The target is a helix-turn-helix domain-containing protein from Acinetobacter.

Target sequence: MANSTLNLSQRQQAVLETVIEINKEGHRPYTWQVVRRLGTKGHQITEKQCAYDLSVIIRTKGTGVFSAKLDSNPKIWIYQESMGVA

Starting minibinder: QNPSDSFLNAFEAAQLITDYVAALVKQGKSAKEIMKESTKEIKKLYKSGRVTKRQAKGLIKFVKSMLRRLQ

A model of the two together, with the target as the first chain:
């Protein structure tokens, strides 16, 4: 199934934008960081809800977001602009 | 290897390998070749002391995950 348009809910789009911001600032993009930043933007969601949205985002082609778990630390949500599409 | 090479935290390591994979994708390399080249780079980071063995194993899994999503 080819999908050139991001199929994300409004909340998931906000999560994606937040992940991108954290990555571009050079901060470690843990789920709790994403939740905290969303809260400052008025989006109050739990870590569980955010983790679900992130799982949808990494499964959605064109977001440029990937999940990494390199050791015992929590997952980090890496954004690579060149692997994202409009 | 230059002893001034610094240890990479998990985010730095994932970022570096993501950039490495992105460059190979841009070169038109196949998934098989990207996996091979990325594994070599990850082993080099481990051998030079820039990542732990556990991080290296995680990076290999991370590359596999990326390639699955890029197909």

Every structure and every effect on binding described here comes from computation, not from experiment.

## Mutant 1: Met66Leu

Met66, in the binder's third helix, rests against target Phe66. Per the model, Met66Leu probably impairs recognition severely, so the starting design remains the baseline. Leucine still meets Phe66 and also reaches target Met83, so the contacts do not explain the loss.

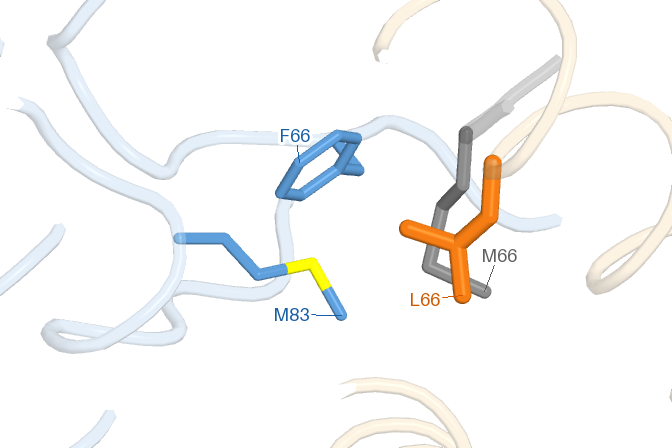
Met66Leu beside target Phe66 and Met83, with the old side chain gray, the new one orange and target residues blue. These views use one predicted model apiece and draw its polar contacts as dashes; the text follows the consensus of the predictions, so the two can differ.

## Mutant 2: Phe11Arg

Phe11, in the binder's first helix, covers the target's Gly26–Pro29 loop, Ile76 and Ile78. Comparing Phe11Arg with the baseline, the predicted advantage goes to the baseline. Arginine hydrogen-bonds to target Gln33 and the Arg28 backbone but leaves Pro29 and Ile78. Losing nonpolar contact while placing a positive charge beside Arg28 may be the cost.

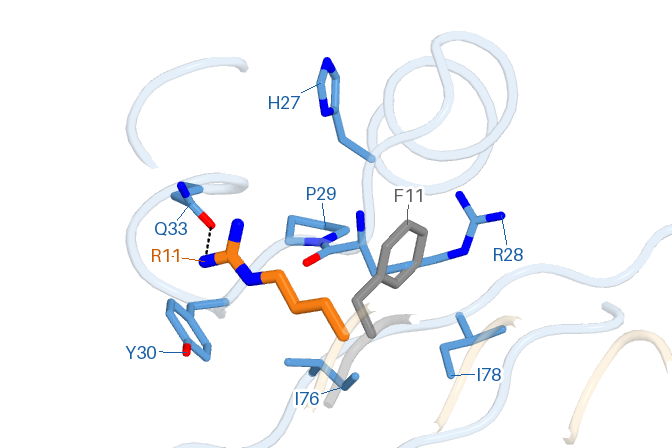
Phe11Arg among target Arg28, Pro29, Tyr30, Gln33, Ile76 and Ile78.

## Mutant 3: Arg69Thr

Binder Arg69, late in helix 3, touches target Ile58 and Phe66 and hydrogen-bonds to the Ile58 backbone. Predicted binding after Arg69Thr is weaker, and the swap is dropped. Threonine keeps only Phe66, probably being too short to reach Ile58.

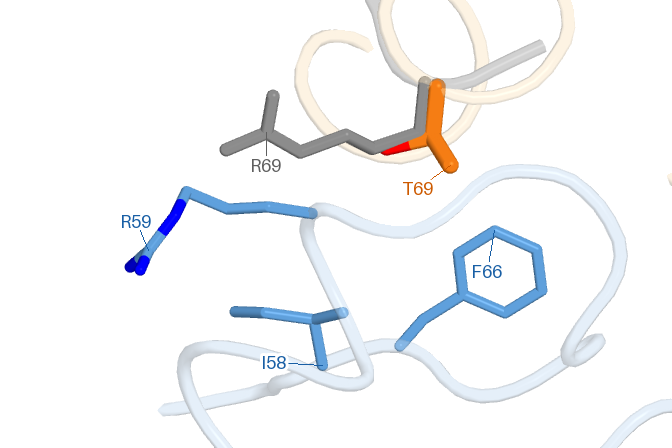
Arg69Thr with target Ile58, Arg59 and Phe66.

## Mutant 4: Arg54Phe

Arg54, in binder helix 3, lies against target Asp71. The model suggests that Arg54Phe greatly impairs recognition, so arginine stays. Phenylalanine only grazes target Leu70, and binder Arg69 loses its backbone hydrogen bond. A flexible, positive side chain likely suits this acidic spot better than a ring does.

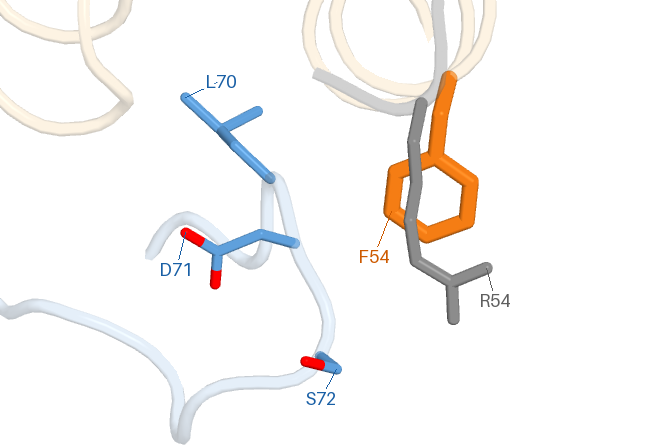
Arg54Phe near target Leu70, Asp71 and Ser72.

## Mutant 5: Gly58Asp

Gly58, in binder helix 3, makes only faint contact with target Lys69 and Leu70. Gly58Asp has the predicted advantage over the baseline and is carried forward. Aspartate leans on Leu70 and hydrogen-bonds to the backbone of target Asp71, while the binder's Gln71 backbone bonds to target Lys61. These gains apparently outweigh repulsion from Asp71's negative charge.

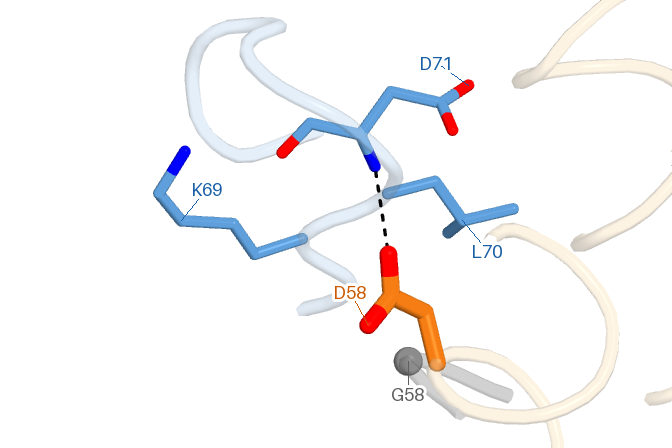
Gly58Asp facing target Lys69, Leu70 and Asp71.

## Mutant 6: Gln15Lys and Arg69Gln

Gln15, in binder helix 1, skims target Asn23 and Ile78, while Arg69 bonds to the target's Ile58 backbone near positively charged Arg59. Computed binding after Gln15Lys and Arg69Gln is stronger, and both join the baseline. Lys15 hydrogen-bonds to the target backbone at Tyr79, and Gln69 does so at Ile58 and Val65. The added bonds and the relief of repulsion may each help, but neither swap is tested alone.

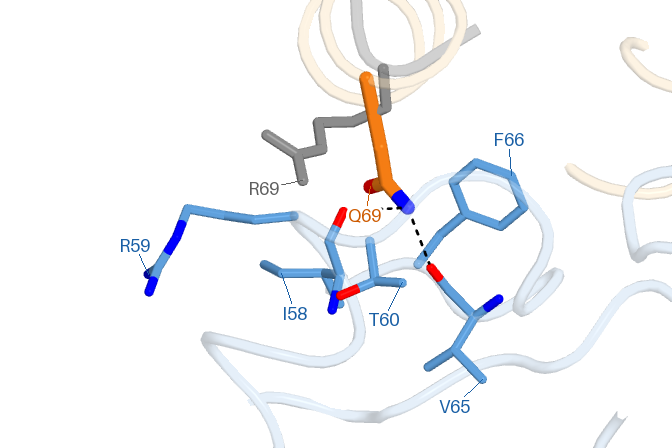
Arg69Gln with target Ile58, Arg59, Val65 and Phe66.

## Mutant 7: Phe11Asp and Asp58Phe

Binder Phe11 contacts target Gly26, Arg28, Pro29 and Ile78, and Asp58 holds the target's Asp71 backbone. Per the model, Phe11Asp with Asp58Phe probably damages recognition badly, and neither is kept. Asp11 forms a salt bridge with Arg28, but helix 1 loses contact with Ile78, and Phe58 cannot make the backbone bond. This pair alone cannot show which swap is responsible.

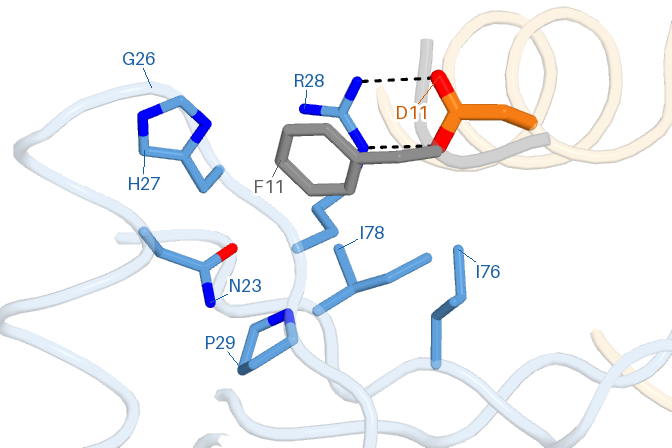
Phe11Asp beside target Gly26, Arg28, Pro29 and Ile78.

## Mutant 8: Gln69Trp

Binder Gln69 bonds to the target backbone at Ile58 and Val65 and touches Phe66. Against Gln69Trp, the baseline holds a large predicted advantage. Tryptophan trades those contacts for one with target Arg59, and binder Leu70 loses Phe66. The bulky ring probably cannot fit where the slim amide donates its hydrogen bonds.

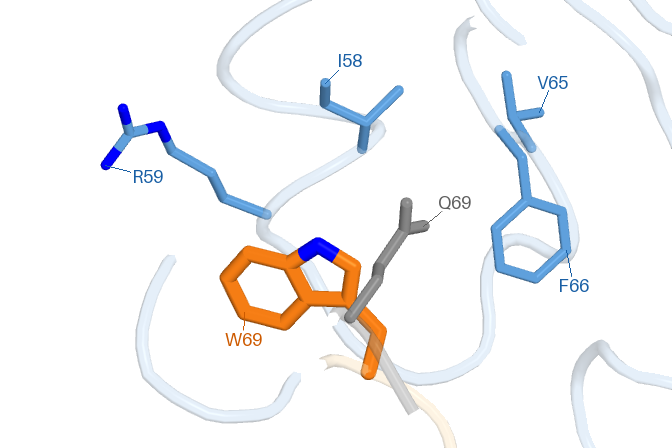
Gln69Trp with target Ile58, Arg59, Val65 and Phe66.

## Mutant 9: Met66Val and Gln71Glu

Binder Met66 touches target Phe66, and the terminal Gln71 bonds through its backbone to target Lys61. Modelled binding after Met66Val and Gln71Glu is about the same, so the baseline stands. Both contacts survive, and a backbone bond needs no particular side chain. Methionine seems dispensable at 66, at least in this pairing, despite the leucine result.

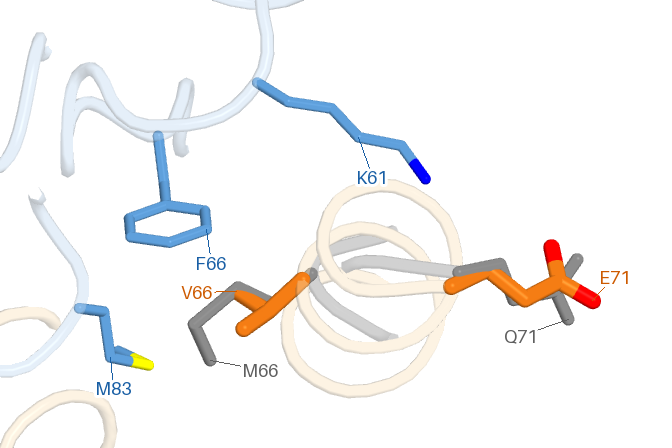
Met66Val and Gln71Glu with target Lys61, Phe66 and Met83.

## Mutant 10: Phe11Asp and Arg54Lys

Binder Phe11 sits on the target's Arg28 loop and Ile78, and Arg54 meets target Asp71. In the model, Phe11Asp with Arg54Lys probably leaves recognition intact, and neither is adopted. Lysine preserves the Asp71 contact, and Asp11's salt bridge to Arg28 may offset the lost ring. This points to Asp58Phe as the main liability in mutant 7.

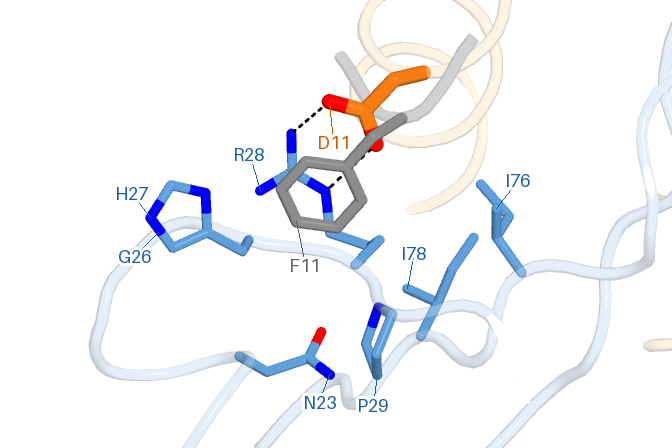
Phe11Asp near target Arg28, Pro29, Ile76 and Ile78.

## Mutant 11: Asp58Phe

Binder Asp58 touches target Leu70 and bonds to the Asp71 backbone. With Asp58Phe alone, the prediction favors the baseline by a wide margin. The ring touches both residues but forfeits the bond, and binder Phe11 and Ala14 lose target Pro29 and Ile78, respectively. Its bulk may shift the whole binder, which would also fit mutant 7.

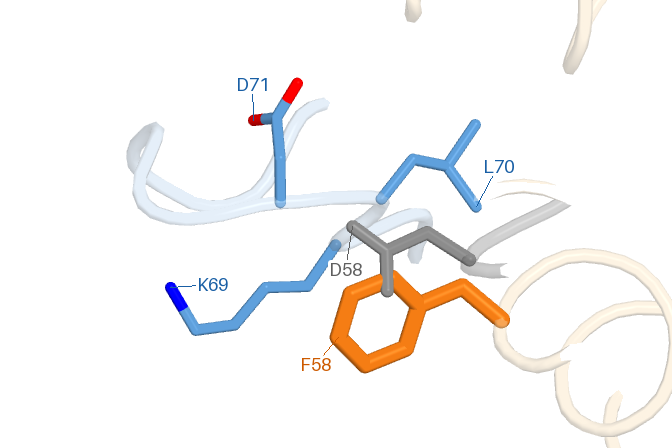
Asp58Phe against target Lys69, Leu70 and Asp71.

## Mutant 12: Arg54Ile and Asp58Lys

Binder Arg54 and Asp58 both engage target Asp71. Binding after Arg54Ile and Asp58Lys is predicted to be weaker, and both are discarded. Ile54 finds no lasting partner, Lys58 touches only target Leu70, and binder Gln55 also lets go of Asp71. Releasing that loop residue is the likely cause, though the swaps' shares cannot be separated.

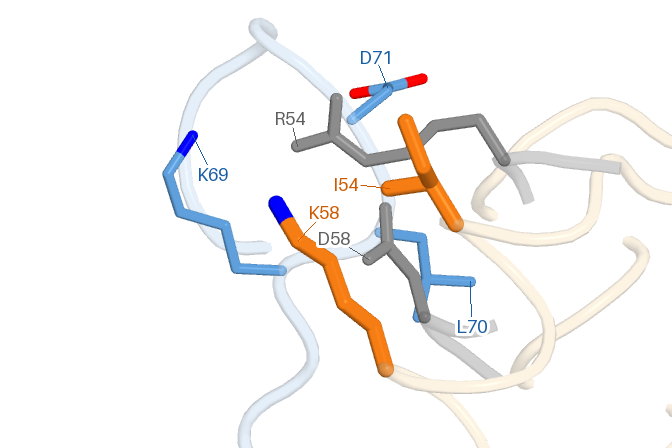
Arg54Ile and Asp58Lys with target Lys69, Leu70 and Asp71.

## Mutant 13: Asp19Asn

Asp19, in binder helix 1, hydrogen-bonds to target Gln80. Per the model, Asp19Asn probably leaves recognition unchanged, and aspartate stays. Asparagine makes the same bond, suggesting that the charge matters little here.

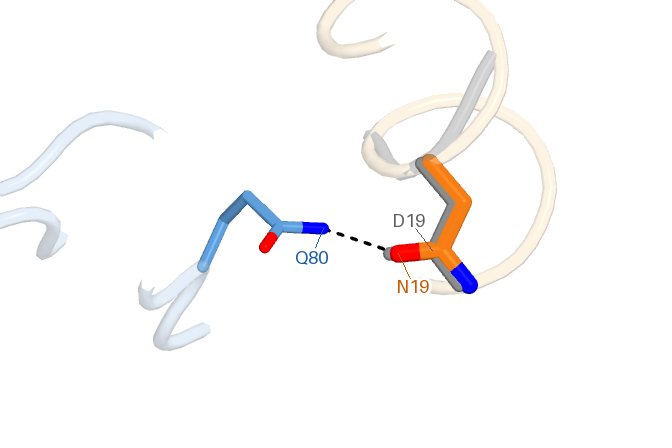
Asp19Asn next to target Gln80.

## Mutant 14: Ala10Asp

Ala10, at the start of binder helix 1, touches only target Leu70. Between Ala10Asp and the baseline, the computed advantage goes to the mutant, which becomes the new baseline. Aspartate keeps Leu70, forms a salt bridge with target Arg28, hydrogen-bonds to Tyr30 and Asn73, and touches Ile76. It appears to satisfy polar groups that alanine leaves unused.

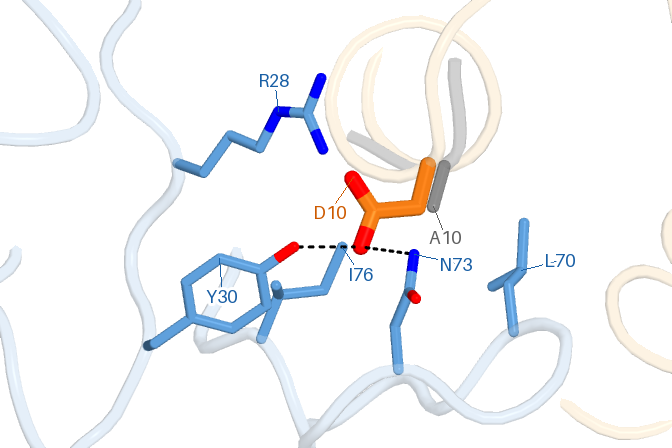
Ala10Asp among target Arg28, Tyr30, Leu70, Asn73 and Ile76.

## Mutant 15: Ala22Leu

Ala22, in binder helix 1, nestles against target Gln80 and Met83. Expected binding after Ala22Leu is weaker, so alanine stays. Leucine keeps both neighbors and adds target Ser82. Crowding is possible, but the contacts give no clear reason.

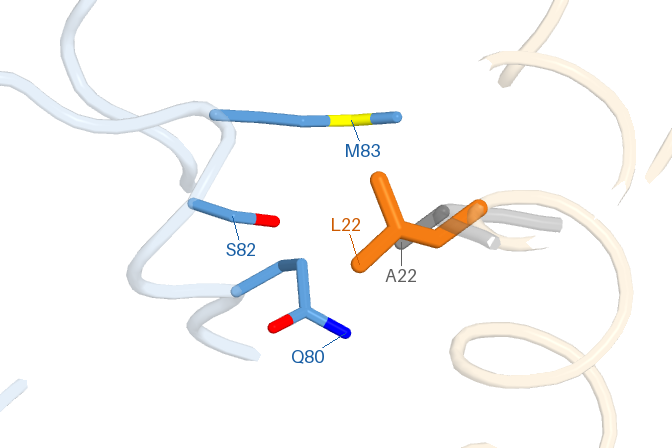
Ala22Leu with target Gln80, Ser82 and Met83.

## Mutant 16: Asp10Phe

Binder Asp10 makes polar bonds to target Arg28, Tyr30 and Asn73. The model indicates that Asp10Phe probably impairs recognition, and the swap is dropped. The ring lies against target Ala68, Lys69, Leu70 and Ile76, but this packing seemingly cannot replace the salt bridge and hydrogen bonds.

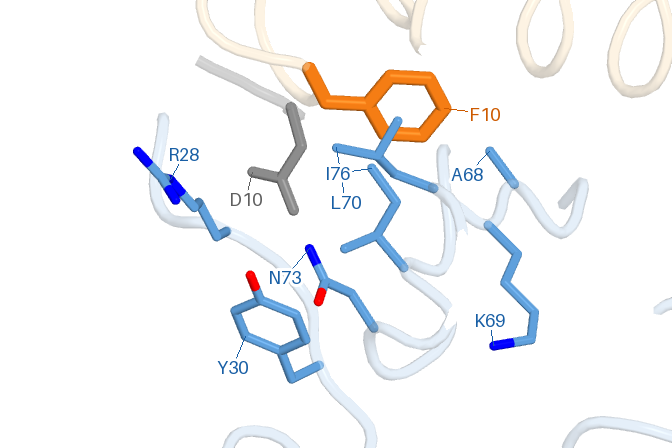
Asp10Phe among target Arg28, Tyr30, Ala68, Leu70, Asn73 and Ile76.

## Mutant 17: Leu59Val

Leu59, in binder helix 3, contacts target Leu70. Leu59Val and the baseline roughly tie in predicted binding, so leucine stays. Valine still reaches Leu70, which seems sufficient even though binder Gln55 no longer presses against target Asp71.

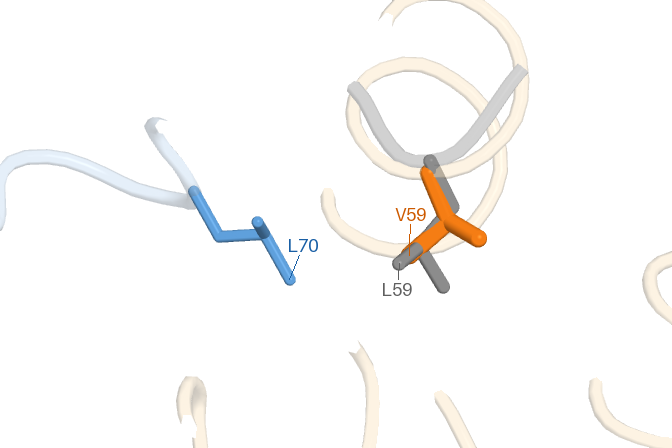
Leu59Val beside target Leu70.

## Mutant 18: Asp10Glu and Thr18Ala

In binder helix 1, Asp10 bonds to target Arg28, Tyr30 and Asn73, and Thr18 rests on target Ile78 and Gln80. Predicted binding after Asp10Glu and Thr18Ala is about the same, and neither is kept. Glutamate retains aspartate's polar partners, while alanine only brushes threonine's neighbors. Binder Lys15 exchanges its bond to target Tyr79 for a salt bridge with Glu81. Either acid seems to serve at 10, though opposing effects could be cancelling.

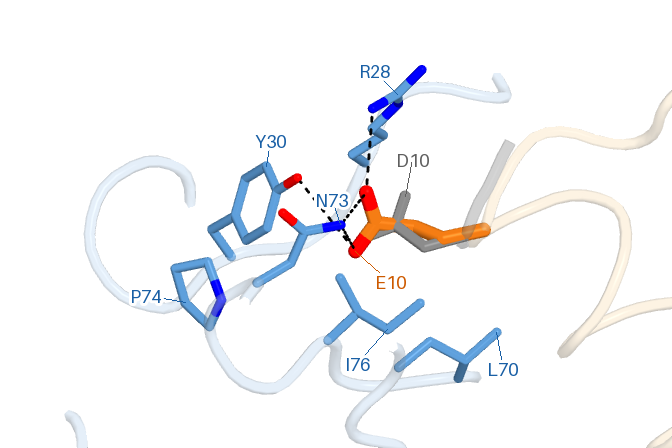
Asp10Glu with target Arg28, Tyr30, Leu70 and Asn73.

## Final design

The best design carries Ala10Asp, Gln15Lys, Gly58Asp and Arg69Gln. It is predicted to bind far better than the start, and its interface is modelled with confidence.

Final sequence: QNPSDSFLNDFEAAKLITDYVAALVKQGKSAKEIMKESTKEIKKLYKSGRVTKRQAKDLIKFVKSMLRQLQ

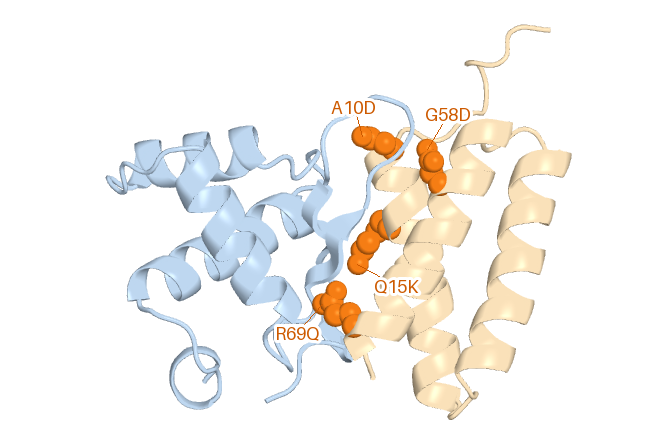
The final complex, with the target pale blue, the binder pale orange and side chains that differ from the start as orange spheres.

## What the target wants

The predictions favor a nonpolar center flanked by well-placed polar bonds. Binder Phe11, Ala14 and Thr18 cover target Ile78, while binder Phe62, Met66 and Leu70 gather around target Phe66.

Around that center, they favor an acid at binder position 10 for target Arg28, Tyr30 and Asn73, and aspartate at 58 for the target's Asp71 backbone. Glutamine at 69 and lysine at 15, introduced together, also bond to target backbone. Position 54 appears to suit a long, positive side chain, and 22 a small one. Asparagine at 19 and valine at 59 are tolerated, as are aspartate at 11 and valine at 66 alongside Arg54Lys and Gln71Glu, respectively.

The predictions disfavor aromatic rings at binder positions 10, 54, 58 and 69, arginine at 11, threonine at 69, and Ile54 paired with Lys58. They also disfavor leucine at 22 or 66, where touching more of the target still gives weaker computed binding.